The target was the MGS-like domain of the carbamoyl phosphate synthase large chain from Leuconostoc citreum.

Target sequence: IKVPQYGNVLFTVADADKAEAINLAKRFNNLGFALFATSGTGAHFAEQNLPVDILDKIAESDNNSVAALRSQRLQVVINTTQADDRAESDGRLIRNAAIENAVPLFTALDTVSAFLDVLESRSFTVNEMK

Starting antibody Fv, numbered sequentially along each chain: VH: QVQLVQSGAEVKKPGASVKVSCKASGYSFKVYNINWMRQAPGQGLEWMGWIWPILDFATYADKFQGRVTFTLDTSISTAYMELSRLRSDDTAVYYCARMDFLRGGKLDYWGQGTLVTVSS VL: DVVMTQSPLSLPVTLGQPASISCRSSQSLVVSNGNNLLHWYLQKPGQSPQLLIYLASNRASGVPDRFSGSGSGTDFTLKISRVEAEDVGVYYCMQSFQIRPTFGQGTKLEIK

This is the structural model for those sequences.
Amino acid sequence: IKVPQYGNVLFTVADADKAEAINLAKRFNNLGFALFATSGTGAHFAEQNLPVDILDKIAESDNNSVAALRSQRLQVVINTTQADDRAESDGRLIRNAAIENAVPLFTALDTVSAFLDVLESRSFTVNEMK
Amino acid sequence: QVQLVQSGAEVKKPGASVKVSCKASGYSFKVYNINWMRQAPGQGLEWMGWIWPILDFATYADKFQGRVTFTLDTSISTAYMELSRLRSDDTAVYYCARMDFLRGGKLDYWGQGTLVTVSS
Amino acid sequence: DVVMTQSPLSLPVTLGQPASISCRSSQSLVVSNGNNLLHWYLQKPGQSPQLLIYLASNRASGVPDRFSGSGSGTDFTLKISRVEAEDVGVYYCMQSFQIRPTFGQGTKLEIK
């Protein structure tokens, strides 16, 4: 079956959240979203054999999360904050760019799970059983 | 069957506001985005923005930022577009359409259109 | 924003003959899994637009097989193998690659 893919989701989560983020990323991937991640999150996803495009740190290259947000390539951003999130951290810059470019931003994984529950309910409708 | 039914034609004066409704039926309202487009007489389609009912989150085209507001009433599966500070060049047919973002972001069902005429 | 450029803008066609409409985007519309986020719509006279082709080449439900879409990256084509009277209207391409989609200018197909 050729399932159309639409949507690019960026994961950039705190270390404590990376294990839970794996399960959420699998759910997005099963719905047809392409996965993007910052290097730390992306390495963790790759260890679990998730197909992921890794975006570089903002200071290190033009292939970074802020550039992707400004180019309107990302439909959803999932960012959870580490305790040391300071004024010019990549996380803060990513959140600001998502807001400036009107990209939906999730900052809590339980809200991401609730969002996925609603999207996944579509797969069990009568229309899809045909 | 999926259906999007829009409110009737409106005639407005410059400086007024208009609110167009789009009532959805035949599908789960929350799982698709509602997009708004307009088409001035003899012109092409122009995207105005979309609203994501799950999140109650709207994205607007730059041209309309500050003048347009999208809202929802999920209890009656209805989306609203309000355009303020109307000018004569806002005369157009306004469309809502359902976006299937899980299936490529296509606009698979469209409302019948609402003519808004702005004249002095 | 991605600019979508259609040609021709006006397309008179003899009934029963083929027709071809071009759409060019200012940047690539392909995503990492190979899909092109490009869709085609037909607006018949006095009607709302209706989806014809999605993801560059897939026919929407109920669309006759005389319609086909092709192309990748920045160059896309809609073809009608044999034009019928009911095919009259304005054809639009649209990109959904960016969060804010954009339409081409439209191609008006007429029977001459």

All structures and binding changes here were predicted by computer, not measured in the lab.

The first candidate paired heavy D100G with light S96T. Heavy D100 formed a salt bridge with target R122, while light S96 grazed target Y6. Introduced into the starting design, which served as the baseline, the pair produced a large loss in predicted binding. No reliable pose emerged. Glycine cannot make a salt bridge, but either mutation could have been responsible.

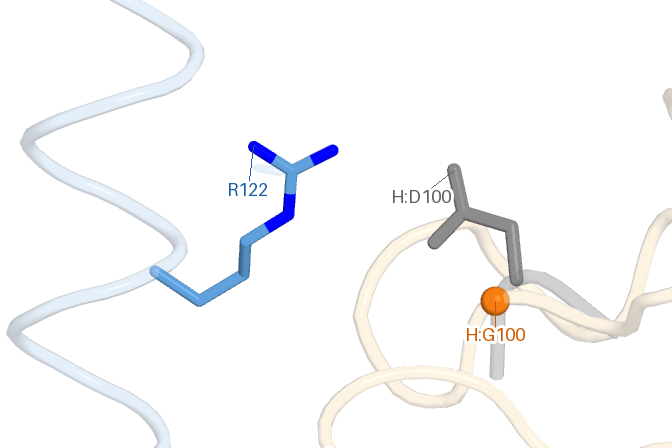
Heavy D100G near target R122, with the old side chain gray, the new one orange and target residues blue. Here and below, any dashes link polar atoms that lie close in one sampled model; only those that persist from model to model count as bonds in the text.

Next came heavy F101L, heavy R103T and light S32G. Heavy F101 nestled against target Y6, F33 and L119, heavy R103 lay on target P4 near R122, and light S32 brushed target A34. For this variant, predicted affinity declined sharply. Its placement was uncertain, though leucine may have covered the hydrophobic patch less fully than the aromatic ring.

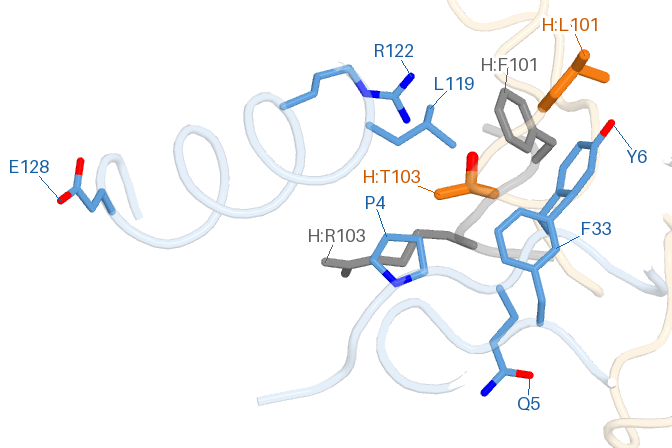
Heavy R103T and F101L with target P4, Y6, F33, L119 and R122.

Heavy G105Y changed a CDR-H3 glycine that just reached target Y6. This binder was expected to bind far less avidly than the baseline. It had no dependable pose, perhaps because the loop lacked room for a ring or needed glycine's backbone flexibility.

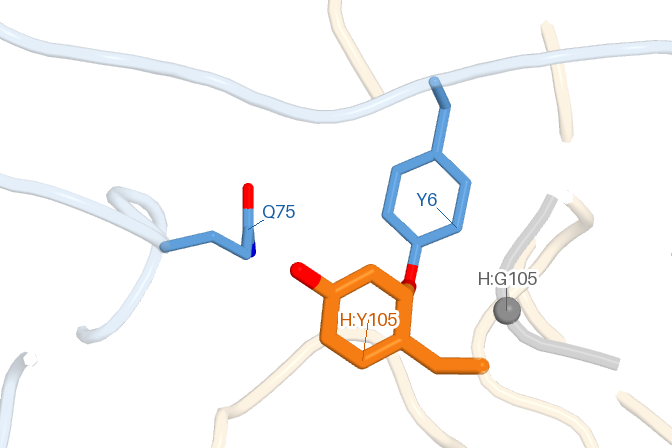
Heavy G105Y beside target Y6 and Q75.

Heavy I54D replaced a CDR-H2 isoleucine resting on target F115 and V118. Its effect on predicted binding, judged against the baseline, was a large reduction. The new contacts were unresolved, but pressing a carboxylate against this greasy helix probably meant shedding water with no polar partner in return.

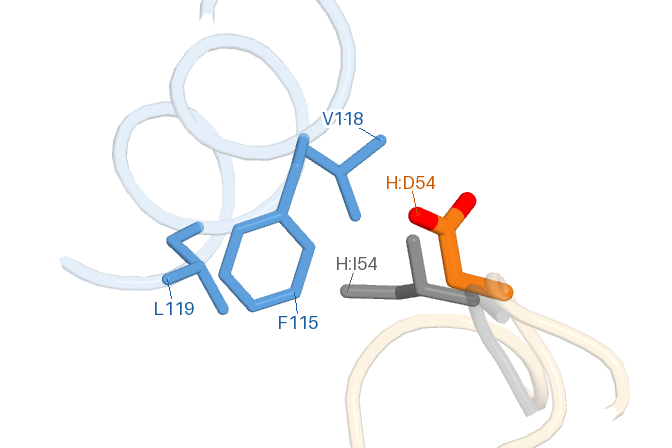
Heavy I54D with target F115, V118 and L119.

Heavy V31Q and G104V arrived together. Heavy V31 leaned on target V118 and R122, and heavy G104 skimmed target P4, Q5 and Y6. If tested, this candidate was predicted to come out behind the baseline. It could not be placed confidently, leaving both a polar group near target V118 and crowding in CDR-H3 as possible causes.

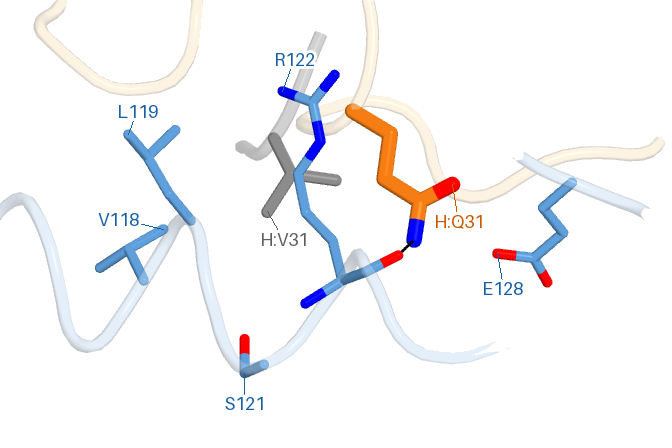
Heavy V31Q near target V118, L119 and R122.

Another candidate combined heavy K30E, heavy V31W and light S96F. Heavy K30 had no consistent target partner, heavy V31 met target V118 and R122, and light S96 lay at the edge of target Y6. Added to the baseline, these produced a loss in modelled binding. No clear pose formed, and either new aromatic side chain may have been too bulky.

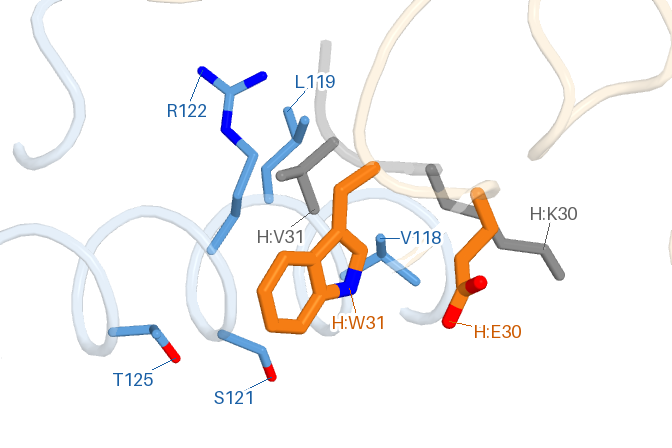
Heavy V31W and K30E with target V118, S121, R122 and T125.

Heavy F101A and L102V altered CDR-H3 neighbors, the first touching target Y6, F33 and L119, the second target R122. For this pair, computed affinity declined. The bound arrangement was uncertain, but shortening both side chains plausibly left less hydrophobic surface to bury.

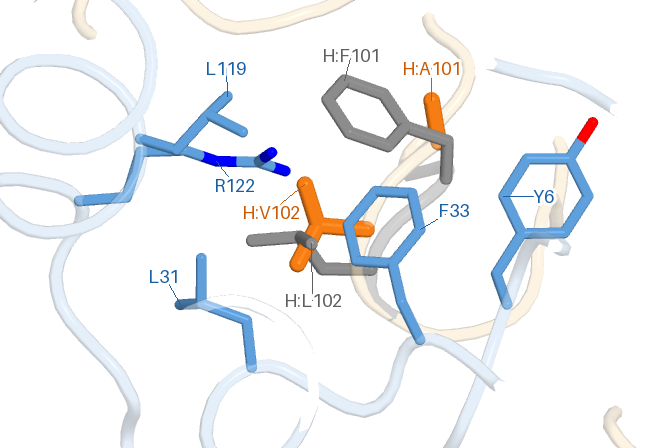
Heavy L102V and F101A among target Y6, L31, F33, L119 and R122.

Heavy V31W then appeared with light R100Y. The valine sat against target V118 and R122, while the arginine contacted target Q72 and hydrogen-bonded to it through its own backbone. The resulting binder was expected to bind much less avidly than the baseline. Without a trustworthy pose, the contacts could not explain why, although both candidates carrying this tryptophan had fared poorly.

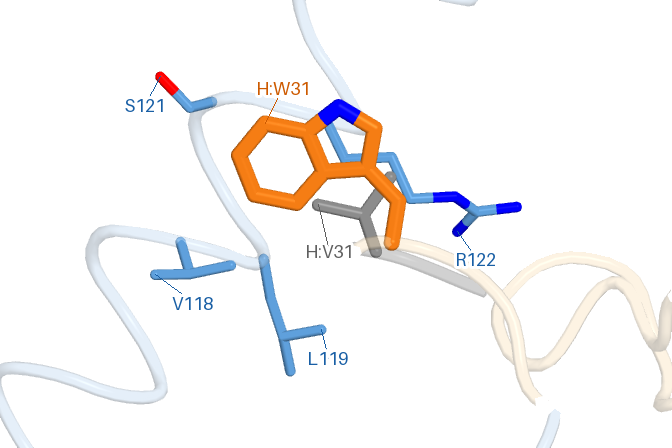
Heavy V31W beside target V118, L119, S121 and R122.

Heavy R103K was paired with light N35I. Heavy R103 rested on target P4, close to the like charge of target R122, and light N35 brushed target V3, P4 and Q5. The effect on predicted binding was an improvement, and both mutations entered the baseline. Light I35 packed against target K2 and P4, while heavy K103 only grazed target R122. Better nonpolar packing or eased repulsion may have helped, though lysine kept the positive charge.

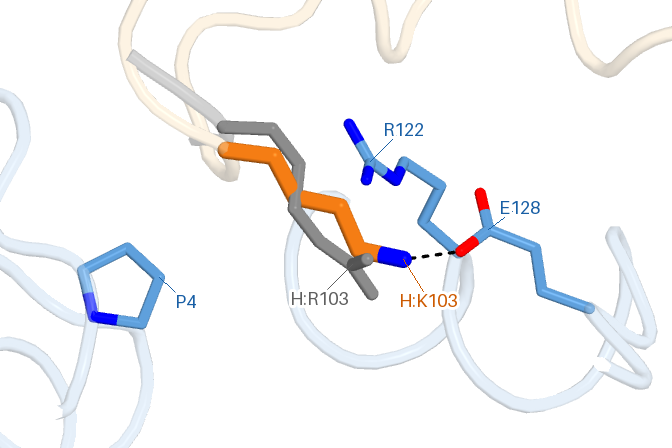
Heavy R103K with target P4, R122 and E128.

Heavy Y32Q, heavy W52I and light L37H followed. Heavy Y32 touched and hydrogen-bonded to target R122, heavy W52 covered target V76 and F115, and light L37 just reached target Q5. In a test, this candidate was expected to fall far behind the baseline. Its pose was unreliable, and losing tryptophan's broad face was only one plausible cause.

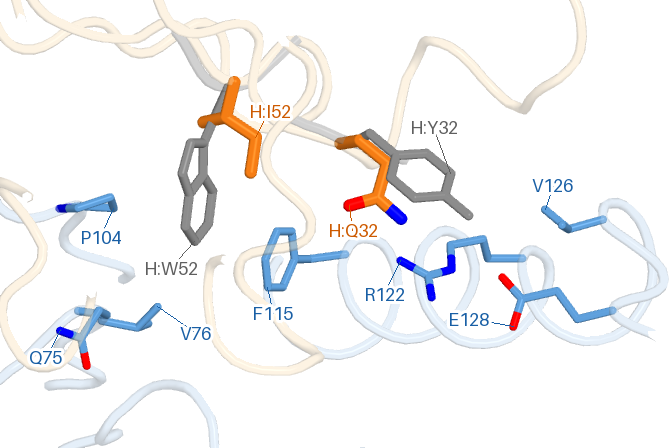
Heavy W52I and Y32Q, laid onto the earlier design's pose, with target V76, F115 and R122.

The next mutations were heavy D100E, light V31I and light I99V. Heavy D100 formed its salt bridge with target R122, and light V31 touched target Q5. Light I99 contacted target Q72, Q75 and V103, sharing a backbone hydrogen bond with Q72. Introduced into the baseline, the trio produced a large loss in computed binding. No convincing pose remained. Each swap preserved chemical character, suggesting that size or shape mattered at one or more sites.

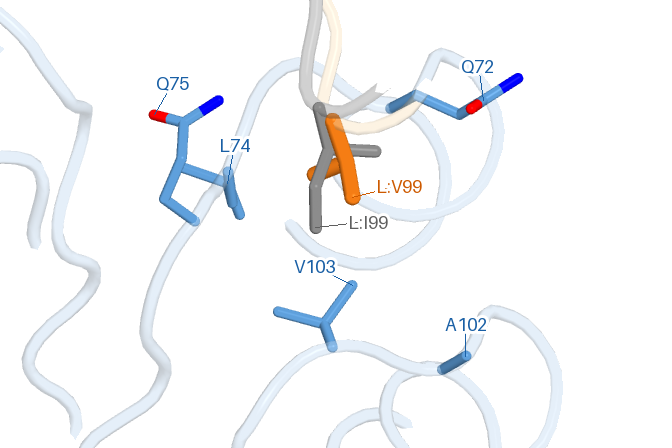
Light I99V near target Q72, Q75 and V103.

Heavy K103R and light I35N restored two starting residues, alongside light V31K. Heavy K103 had skimmed target R122, light I35 had met target K2 and P4, and light V31 had touched target Q5. For this variant, modelled affinity fell steeply. Its contacts were unresolved. Undoing the earlier gain probably contributed, but the new lysine could also have hurt.

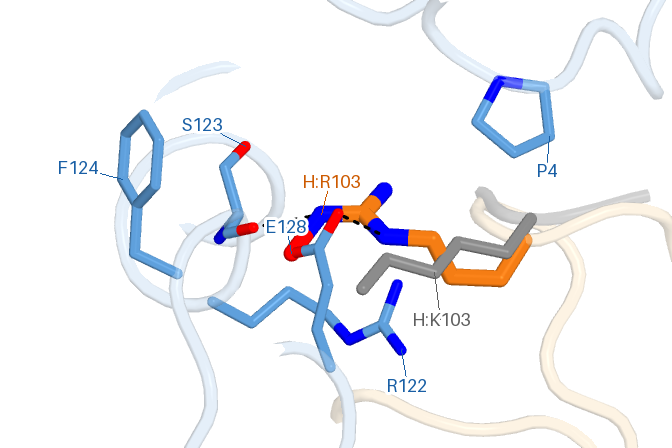
Heavy K103R with target P4, R122, F124 and E128.

Heavy N33Q, I54V and K103L spanned all three heavy CDRs. Heavy N33 had no stable target contact, heavy I54 lay against target F115, V118 and L119, and heavy K103 grazed target R122. This binder was expected to bind more avidly than the baseline, and all three mutations were kept.

Heavy L103 now packed against target P4 and M129, heavy V54 retained target F115 and V118, and heavy Q33 still lacked a steady partner. Light F97 and R100 gained hydrogen bonds to target R73 and Q72, respectively, while heavy Y32 and D100 lost their interactions with target R122. A neutral leucine plausibly suited its nonpolar neighbors, though its contribution was not isolated.

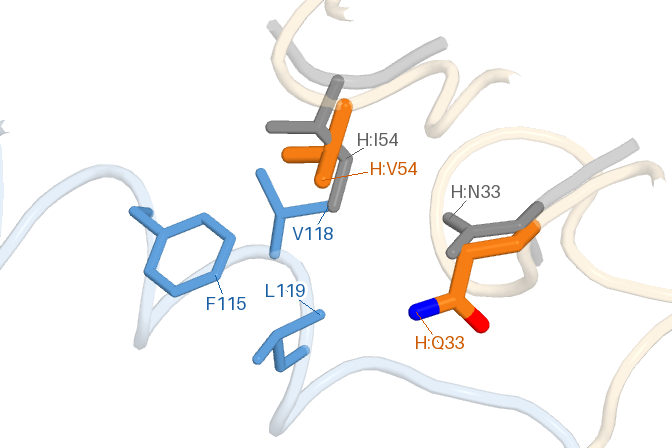
Heavy I54V and N33Q with target F115, V118 and L119.

Heavy K106L changed a CDR-H3 residue with no lasting target contact. Its effect on predicted binding, relative to the baseline, was an improvement, and it was carried forward. The leucine made no steady contact either, but heavy M99 settled against target Y6, and heavy R98 lost a salt bridge to target E128. The benefit was probably indirect, perhaps through a shift in the loop.

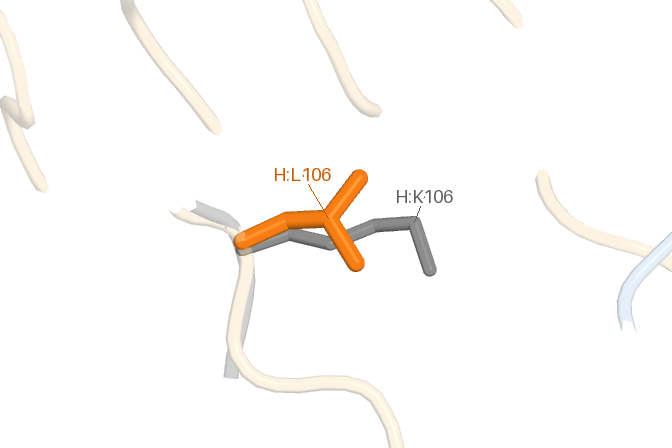
Heavy K106L, with no target residue close enough to draw.

Light F97M replaced a CDR-L3 residue that lay against target R73 and hydrogen-bonded to it through its own backbone. If tested, the candidate was predicted to trail the baseline. Methionine only brushed target Q72 and R73, and heavy M99 lost contact with target Y6. A flat ring likely offered the arginine a better packing surface than a flexible chain did.

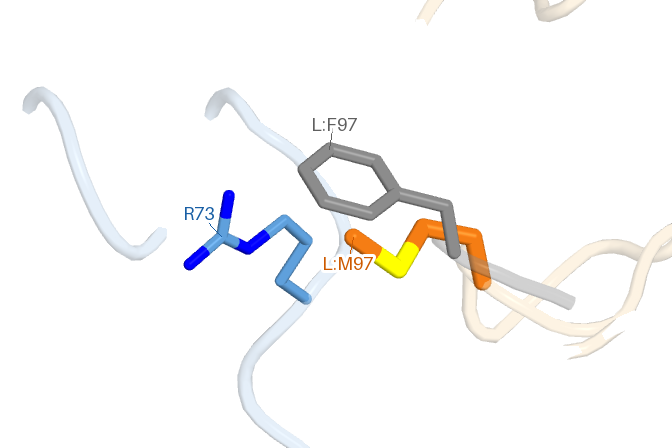
Light F97M beside target R73.

Heavy D100V and G104E came with light Q98L. Heavy D100 by then had no regular target partner, heavy G104 skimmed target P4 and Y6, and light Q98 rested on target Q72. Placed in the baseline, these produced a large loss in predicted binding. There was no reliable pose to interpret, though both candidates replacing heavy G104 had lost ground, hinting at limited room there.

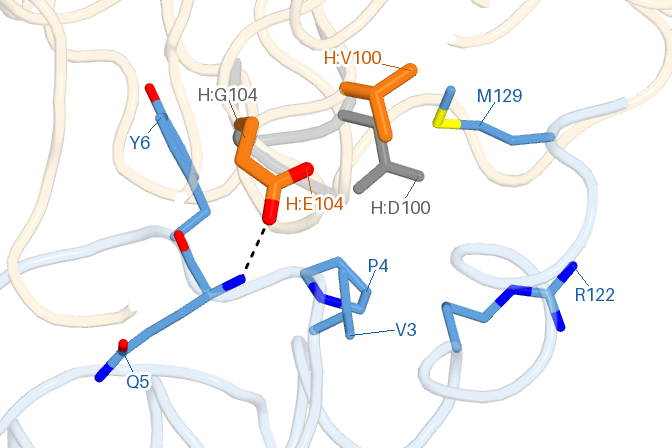
Heavy G104E and D100V with target P4, Y6, R122 and M129.

Light V31Q was combined with light I99L. Light V31 touched target Q5, while light I99 contacted target Q72 and Q75 and paired backbones with Q72. For this variant, predicted affinity declined greatly. Light Q31 added a hydrogen bond to the backbone of target Q5, but light L99 kept only target Q75. Light S32 and N33 lost hydrogen bonds to target Q5 and K2, and light S96 lost its packing against target Y6. Leucine's different branching may have dislodged CDR-L3, though the glutamine could equally have disturbed CDR-L1.

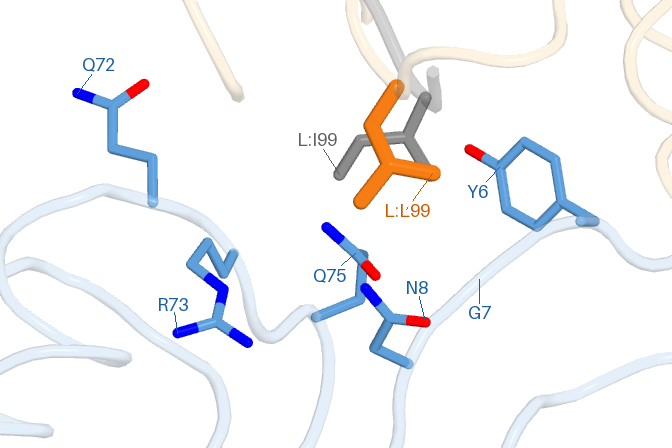
Light I99L, with the old binder laid onto the new pose, near target Y6, Q72, R73 and Q75.

The best design carried heavy N33Q, I54V, R103L and K106L plus light N35I. It had a confidently modelled interface and was predicted to bind far better than the start.

Final sequence: VH: QVQLVQSGAEVKKPGASVKVSCKASGYSFKVYQINWMRQAPGQGLEWMGWIWPVLDFATYADKFQGRVTFTLDTSISTAYMELSRLRSDDTAVYYCARMDFLLGGLLDYWGQGTLVTVSS VL: DVVMTQSPLSLPVTLGQPASISCRSSQSLVVSNGINLLHWYLQKPGQSPQLLIYLASNRASGVPDRFSGSGSGTDFTLKISRVEAEDVGVYYCMQSFQIRPTFGQGTKLEIK

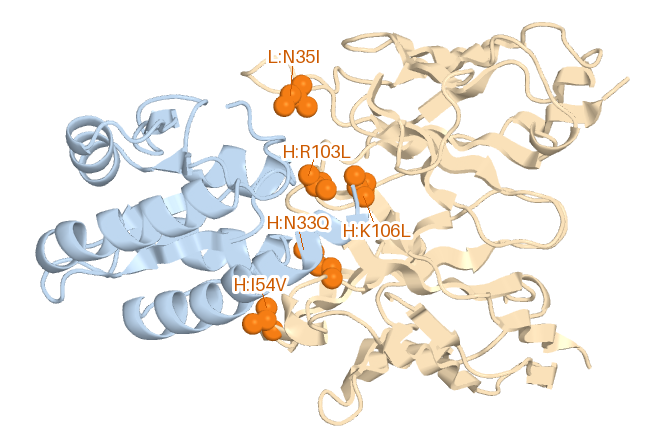
The final complex, with the target pale blue, the binder pale orange and side chains that differ from the start as orange spheres.

Overall, the predictions favored hydrophobic coverage from the heavy chain. Heavy W52, V54, L55 and F57 spread over the target's A102 to F106 stretch and the helix bearing F115, V118 and L119, with a compact valine at heavy 31 alongside. Aromatic heavy F101 met target Y6, F33 and L119, and heavy L103 ended up against target M129 and K130. Leucine was preferred to lysine at heavy 106 without steady target contact, and the salt bridges to target R122 and E128 were dispensable in the improved designs.

On the light chain, the predictions favored nonpolar I35 against target K2 and P4, hydrogen bonds from S32 and N33 to the target's N-terminal loop, an aromatic ring at 97 against target R73, and I99 with its backbone bonded to target Q72. The clearest things to avoid were a negative charge at heavy 54, a bulky ring at heavy 105 and loss of the ring at light 97. Combined mutations argued more tentatively against enlarging heavy V31 or G104, shrinking heavy W52 or F101, and changing heavy D100 or light V31, S96 or I99.